# Designing a minibinder against a CID domain-containing protein from Tylenchina

Target sequence: MDSEVMITFNKALLSVTESKAPISKQKIFDITKAAMNAIRYFKHVVLAIEKFLVKCRSEHKLSGLYVMDSILRQAKKQYKHKDVFAPRFAVNLQNTFTNILTCDTNDRLKVVRVINLWQANEIFKDEK

Starting binder: EEEEYRPVNDDEDPDDFDKISREERFEGLVELAKWLNLPKAIEVIRRKFREGKIEDIFDALVRILREFR

Predicted structure:
């Protein structure tokens, strides 16, 4: 996919590995903005994030989860029941979390904290 | 200089993100198992919580996910 918005998103996503954890608020904001600008390509956006989580080293798994978190919560805020991102991420959620759960041991409780946040915001309520 | 991303709701203190109670760990892991349709994992989570062994549940979930995919 060679559209300008997808090129911008893929570049922003790849930049996660260029800095040390923890990922900054500014980087998360930039990736989220790029993903929302690319919403008509949401399947490619989700696929890119899923592939990132498969391939990245253990120290970046949490950063990939934070990218998912920011996109999911922004999309729910902006689109509510018309959100396309939560349904799309849910398709491969088992595989995605298998990869997230290989994060560094020190990141495990932060993963659980994100899950608590998603439960409170009902991110995946309608996906079963 | 760059501020760390900490996923919290707008009305929450970002410093609270690093604080998680025993009960919140239990609830989060049960919710994850529900999202992933892993009912066997829910029973393991409940048993480990009663035993005070929450850290062991994380490893068990990874094992279950790899077996039943």
């Amino acid at each position: 996919m060679d559209s300008e918005v997808m090129i911008t998103f893929n570049k922003a996503l790849l930049s996660v590995t260029e800095s040390k954890a923890p990922i900054s608020k500014q980087k998360i904001f930039d990736i989220t903005k790029a993903a929302m600008n690319a919403i008509r390509y949401f399947k490619h956006v989700v696929l890119a994030i899923e592939k990132f989580l498969v391939k990245c080293r253990s120290e970046h798994k949490l950063s990939g989860l934070y990218v998912m978190d920011s996109i999911l919560r922004q999309a729910k805020k902006q689109y509510k029941h018309k959100d396309v991102f939560a349904p799309r991420f849910a398709v491969n959620l088992q595989n995605t979390f298998t990869n997230i759960l290989t994060c560094d041991t020190n990141d495990r409780l932060k993963v659980v904290r994100v899950i608590n946040l998603w439960q409170a915001n009902e991110i995946f309520k309608d996906e079963k | 200089e760059e501020e760390e991303y900490r996923p919290v709701n707008d009305d929450e203190d970002p410093d609270d993100f690093d604080k998680i109670s025993r009960e919140e760990r239990f609830e989060g892991l049960v919710e994850l198992a529900k999202w992933l349709n892993l009912p066997k994992a829910i029973e393991v989570i409940r048993r480990k919580f009663r035993e005070g062994k929450i850290e062991d549940i994380f490893d068990a979930l990874v094992r279950i996910l790899r077996e039943f995919r």

All structures and binding effects here are computational predictions, with no experimental measurements behind them.

## The N-terminal loop and helix 2

The first trial made Y5F+G28Y in the binder. Tyr5 lay against target Ile23, Lys25, Ile28 and Tyr66 and hydrogen-bonded to Asp69 and Arg73, while Gly28 grazed target Val112, Ile115 and Asn116. The variant ranked far worse. Phe5 kept the packing but, lacking a hydroxyl, lost both side-chain hydrogen bonds. Tyr28 reached target Val112, Arg113 and Asn116, yet binder Phe17 and Ile20 lost contacts, so crowding may also have contributed.

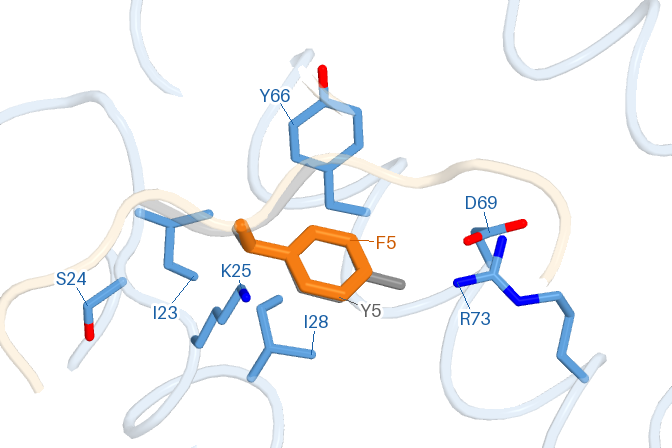
Y5F near target Ile23, Tyr66, Asp69 and Arg73, with the old side chain gray, the new one orange and target residues blue. In every panel, a dashed line is a polar contact in that particular model; the text follows the consensus of the predictions, so the two can differ.

Trial 2, L32A+L38K, changed a leucine resting on target Phe97, Leu101 and Ile115 and another that brushed target Gln94. Predicted binding was reduced. Ala32 only grazed Ile115 and Lys38 found no lasting partner, probably leaving the hydrophobic patch underfilled.

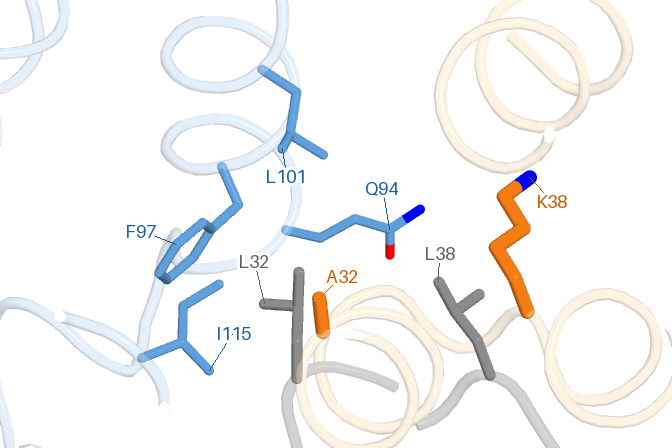
L32A+L38K with target Gln94, Phe97, Leu101 and Ile115.

In E12N+E31D, Glu12 had skimmed target Leu117, and Glu31 had lain against target Gln119 and hydrogen-bonded to it. This was a far poorer predicted binder. Asn12 made no stable contact and Asp31 kept the Gln119 interactions, which hardly explains the drop, although binder Phe17 and Ile20 again lost packing.

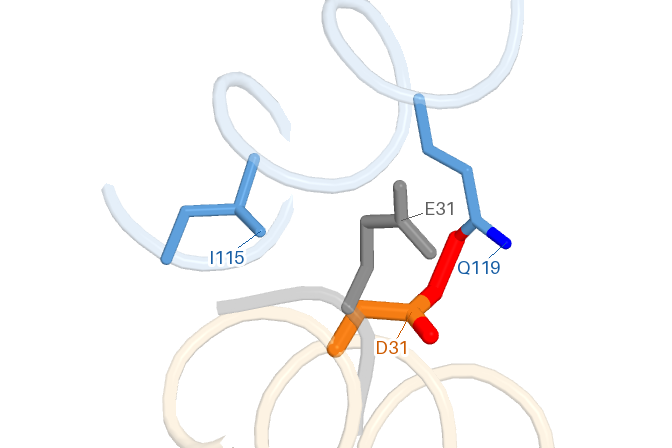
E31D beside target Ile115 and Gln119.

Trial 4 revisited the leucines at the target's Phe97 patch and Gln94 with L32F+L38N. It ranked worse. Phe32 gained Leu93 but lost Leu101, Asn38 held nothing, and binder Trp35 slipped off target Ile115. The patch may suit leucine's shape, though both trials also removed Leu38.

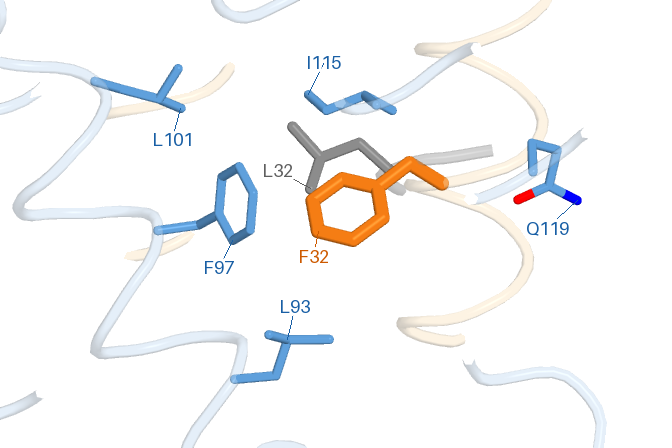
L32F among target Leu93, Phe97, Leu101 and Ile115.

## Around target Arg113 and Gln119

F17Y+E31R altered Phe17, which sat among target Tyr66, Lys110, Arg113 and Val114, and Glu31, the partner of target Gln119. The predicted effect was negative. Tyr17 hydrogen-bonded to Tyr66 but stopped packing against it and Val114, suggesting that a hydroxyl fitted poorly. Arg31 exchanged its Gln119 hydrogen bond for contact with target Ile115 and a salt bridge to Asp126.

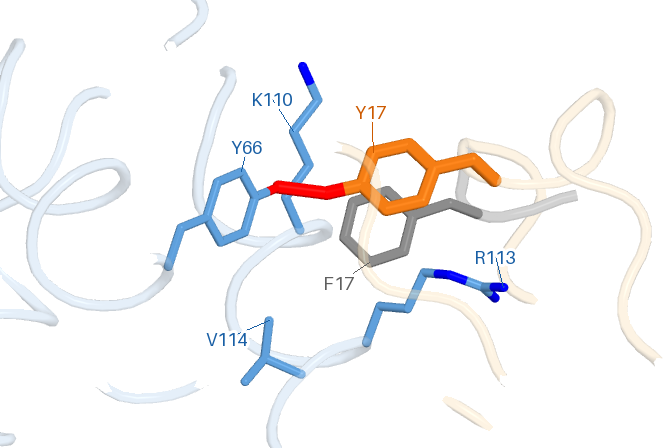
F17Y with target Tyr66, Lys110, Arg113 and Val114.

Trial 6, E27L+E31Q, replaced Glu27, only loosely touching target Asn116 and Gln119, and the Gln119-bonded Glu31. Predicted binding was improved, and this became the current lead. Leu27 made a backbone hydrogen bond to Gln119, and Gln31 settled against Ile115 and Gln119. Shedding negative charge near target Asp126 may have helped, but neither mutation was tested alone.

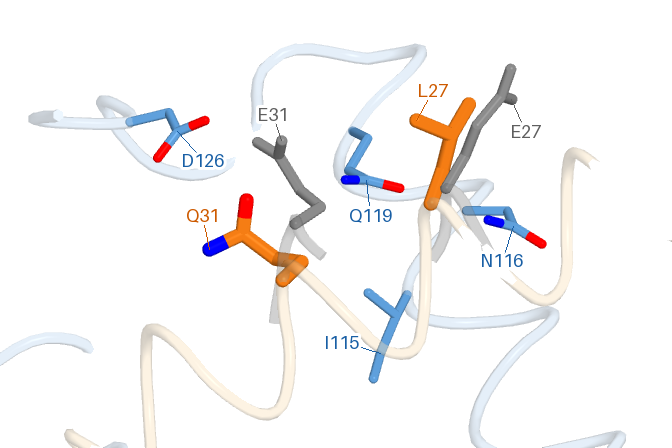
E27L+E31Q near target Ile115, Asn116, Gln119 and Asp126.

On that background came F17Y+L36A. Phe17 occupied the site between target Tyr66 and Arg113; Leu36 touched target Gln94 and Phe97, with a backbone hydrogen bond to Gln94. The pair ranked worse. Tyr17 merely grazed Arg113 and Ala36 kept only Phe97, so lost packing at either site could be responsible.

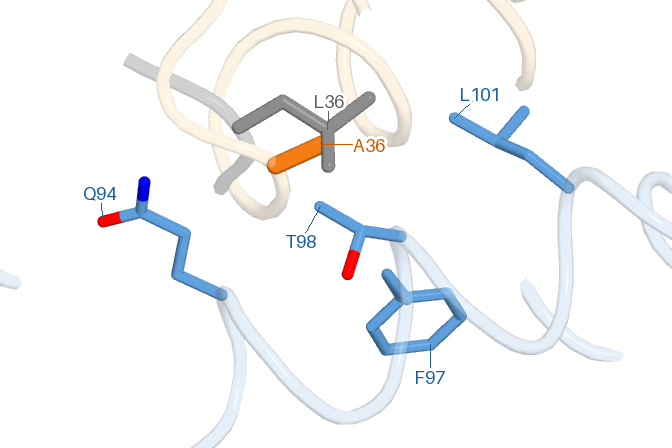
L36A beside target Gln94, Phe97 and Leu101.

## The N-terminal residues and the start of helix 2

Y5E+D16S changed Tyr5, with its packing and its bonds to target Asp69 and Arg73, and Asp16, which brushed target Arg113. The result was a far poorer predicted binder. It could not be placed reliably on the target, so its contacts are unknown. Plausibly, losing the ring and putting a carboxylate near Asp69 undid an anchor.

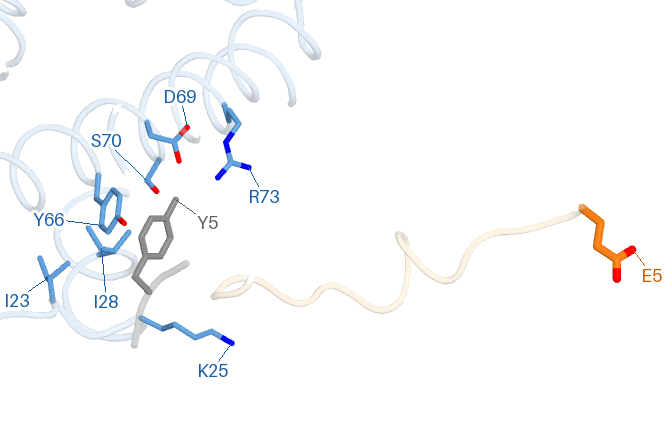
Y5E, laid onto the earlier design's pose, near target Ile28, Tyr66, Asp69 and Arg73.

Trial 9 was E2S+D16E, where Glu2 had grazed target Ser24 and Gln26, and Asp16 target Arg113. Predicted binding was essentially unchanged. Ser2 had no persistent contact and Glu16 stayed marginal, as expected of peripheral positions.

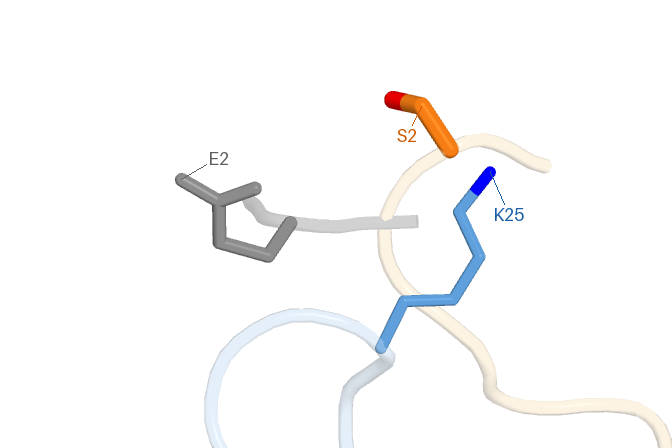
E2S near target Lys25, with the old binder laid onto the new pose.

In E1M+L27R, Glu1 had no regular partner, and Leu27 made a backbone hydrogen bond to target Gln119. The variant ranked about level with the current lead. Met1 stayed free and Arg27 kept the bond, suggesting that leucine itself was not needed.

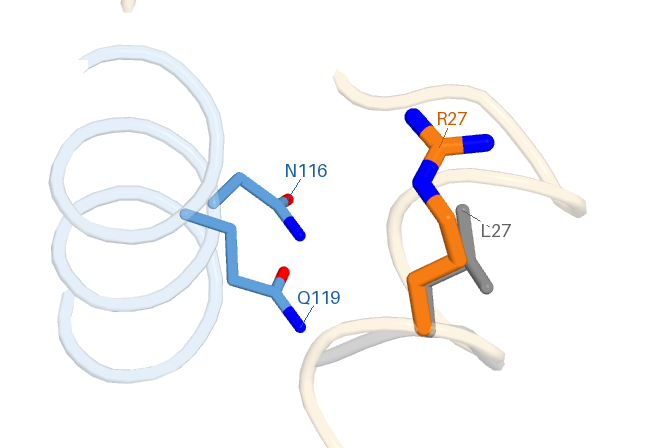
L27R beside target Asn116 and Gln119.

R25Q+L27R paired that same change at the Gln119-bonded Leu27 with mutation of binder Arg25, which leaned on target Leu109. The predicted effect was positive, and both mutations entered the current lead. Gln25 kept Leu109, Arg27 only skimmed Asn116 and Gln119, and binder Gln31 gained hydrogen bonds to target Gln119 and Asp126. Since L27R had appeared neutral, R25Q was the likelier cause, perhaps by easing repulsion from target Arg108, Lys110 and Arg113.

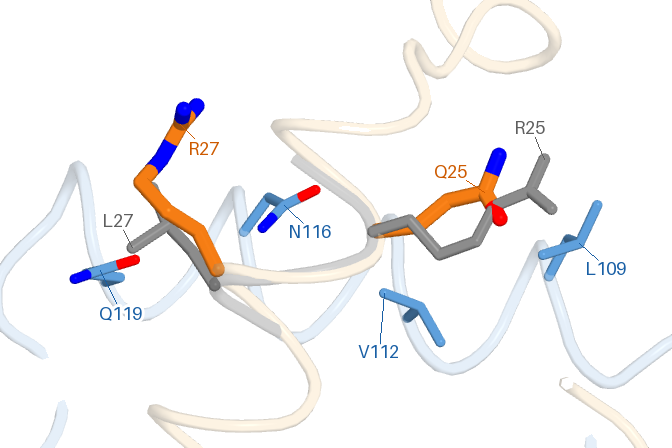
R25Q+L27R with target Leu109, Val112, Asn116 and Gln119.

Trial 12, E2D+E3D, shortened Glu2, which touched target Ser24, and Glu3, which held target Lys25 through packing, a salt bridge and a backbone hydrogen bond. The predicted effect was negligible. Both aspartates made backbone hydrogen bonds to Lys25 and the salt bridge vanished, implying that the main chain mattered more here.

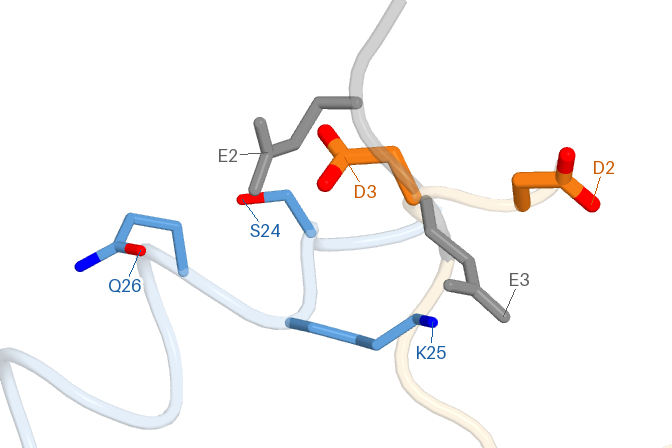
E2D+E3D near target Ser24, Lys25 and Gln26.

## Helix 1, helix 4 and the contact at target Pro22

E4V+F17A replaced Glu4, lying against target Pro22, and Phe17, seated among target Tyr66, Lys110, Arg113 and Val114. It ranked worse. Val4 kept Pro22, whereas Ala17 had only a backbone hydrogen bond to Arg113, pointing to the missing ring.

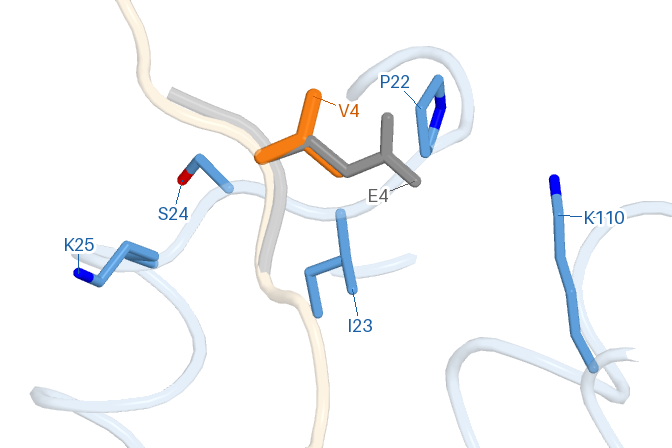
E4V beside target Pro22, Ile23 and Lys110.

F17A+I20L removed the same ring and changed Ile20, which rested on target Val112 and Arg113. Predicted binding was reduced. Leu20 preserved both contacts while Ala17 scarcely reached Arg113, again implicating the vacated aromatic site.

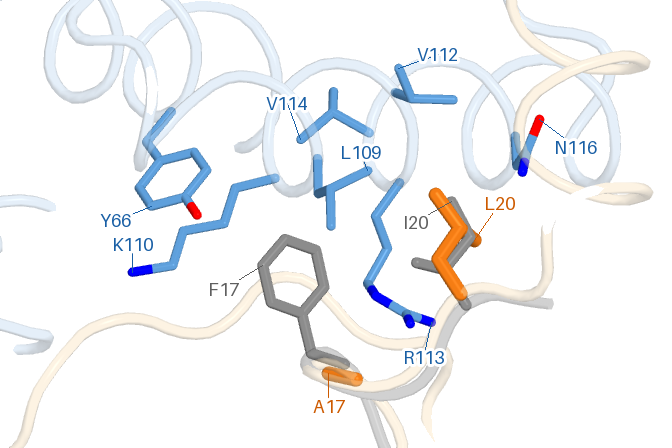
F17A+I20L with target Tyr66, Lys110, Val112, Arg113 and Val114.

Trial 15, F17A+F58M, combined that truncation with a change to Phe58, which covered target Leu101, Arg108, Val111 and Val112. This was a poorer predicted binder. Ala17 just brushed Arg113, and Met58 retained only Arg108. Both losses probably hurt, but their shares could not be separated.

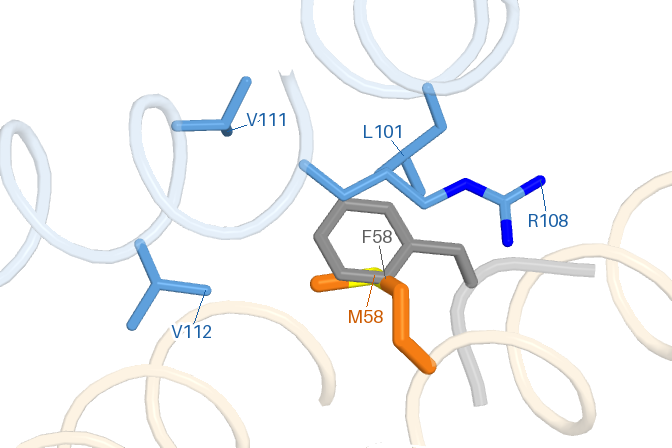
F58M among target Leu101, Arg108, Val111 and Val112.

F58V+L65I altered Phe58 on that patch and Leu65, which lay along target Gln94 and Thr98. The predicted effect was negative. Val58 touched only Arg108, and Ile65 left its partners to graze target Leu101. These beta-branched residues probably lacked the reach, and they also suit a helix less well.

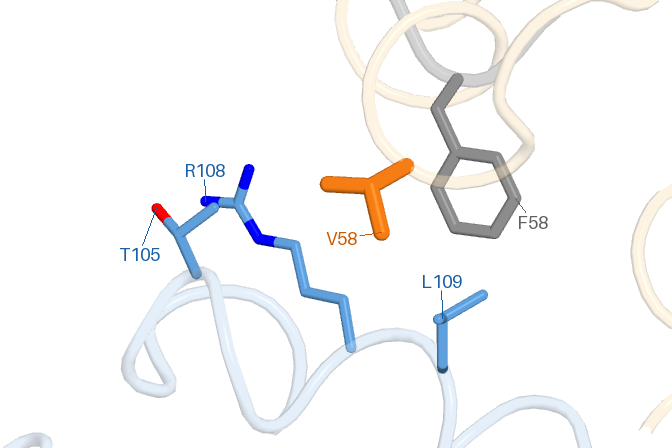
F58V near target Thr105, Arg108 and Leu109, with the old binder laid onto the new pose.

In E4I+E55K, Glu4 had rested on target Pro22 and Glu55 had skimmed target Thr105 and Arg108. Predicted binding was about the same. Ile4 kept Pro22 and Lys55 made a backbone hydrogen bond to Arg108, so both positions seemed tolerant.

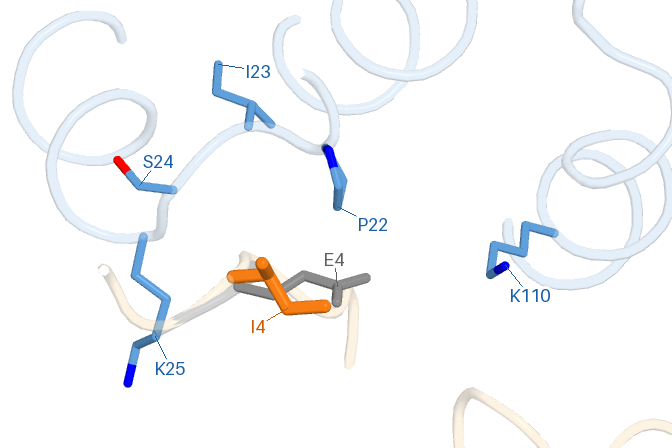
E4I beside target Pro22, Ile23 and Lys110.

## The whole interface

The best design came from trial 11 and carried R25Q+E27R+E31Q relative to the start. It ranked far better than the starting binder, and its interface was predicted with confidence.

Final binder: EEEEYRPVNDDEDPDDFDKISREEQFRGLVQLAKWLNLPKAIEVIRRKFREGKIEDIFDALVRILREFR

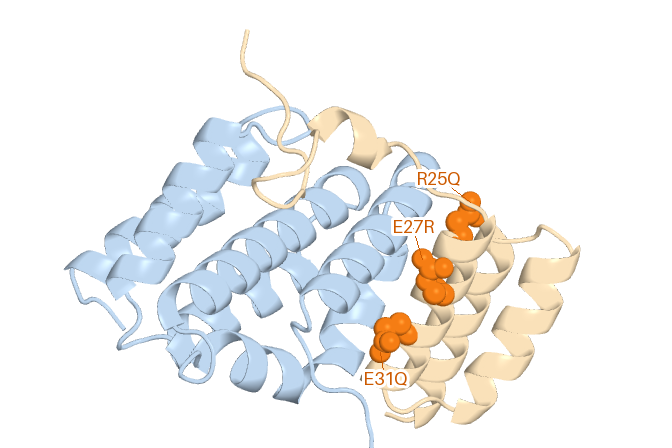
The final complex, with the target pale blue, the binder pale orange and the side chains that differ from the start as orange spheres.

The predictions favor keeping the binder's aromatic residues: Tyr5, packed against the target and bonded to its Asp69 and Arg73; Phe17, between target Tyr66 and Arg113; and Phe58, over target Leu101 and Val112. They also favor leucines at binder positions 32, 36 and 65 along the target surface from Gln94 to Leu101. Binder Trp35 covered target Ile115, Trp118 and Phe124 but was never mutated.

At the polar rim, the predictions favor neutral glutamine at binder position 31, facing target Gln119 and Asp126, and at position 25, beside the target's basic helix. Binder positions 1 to 4, 16, 27 and 55 tolerated the changes seen in the neutral trials. Because mutations came in pairs, individual assignments remain inferences, but the predictions argue against shrinking the hydrophobic anchors, removing the hydroxyl at binder position 5 or adding one at 17, and introducing bulky rings at 28 or 32.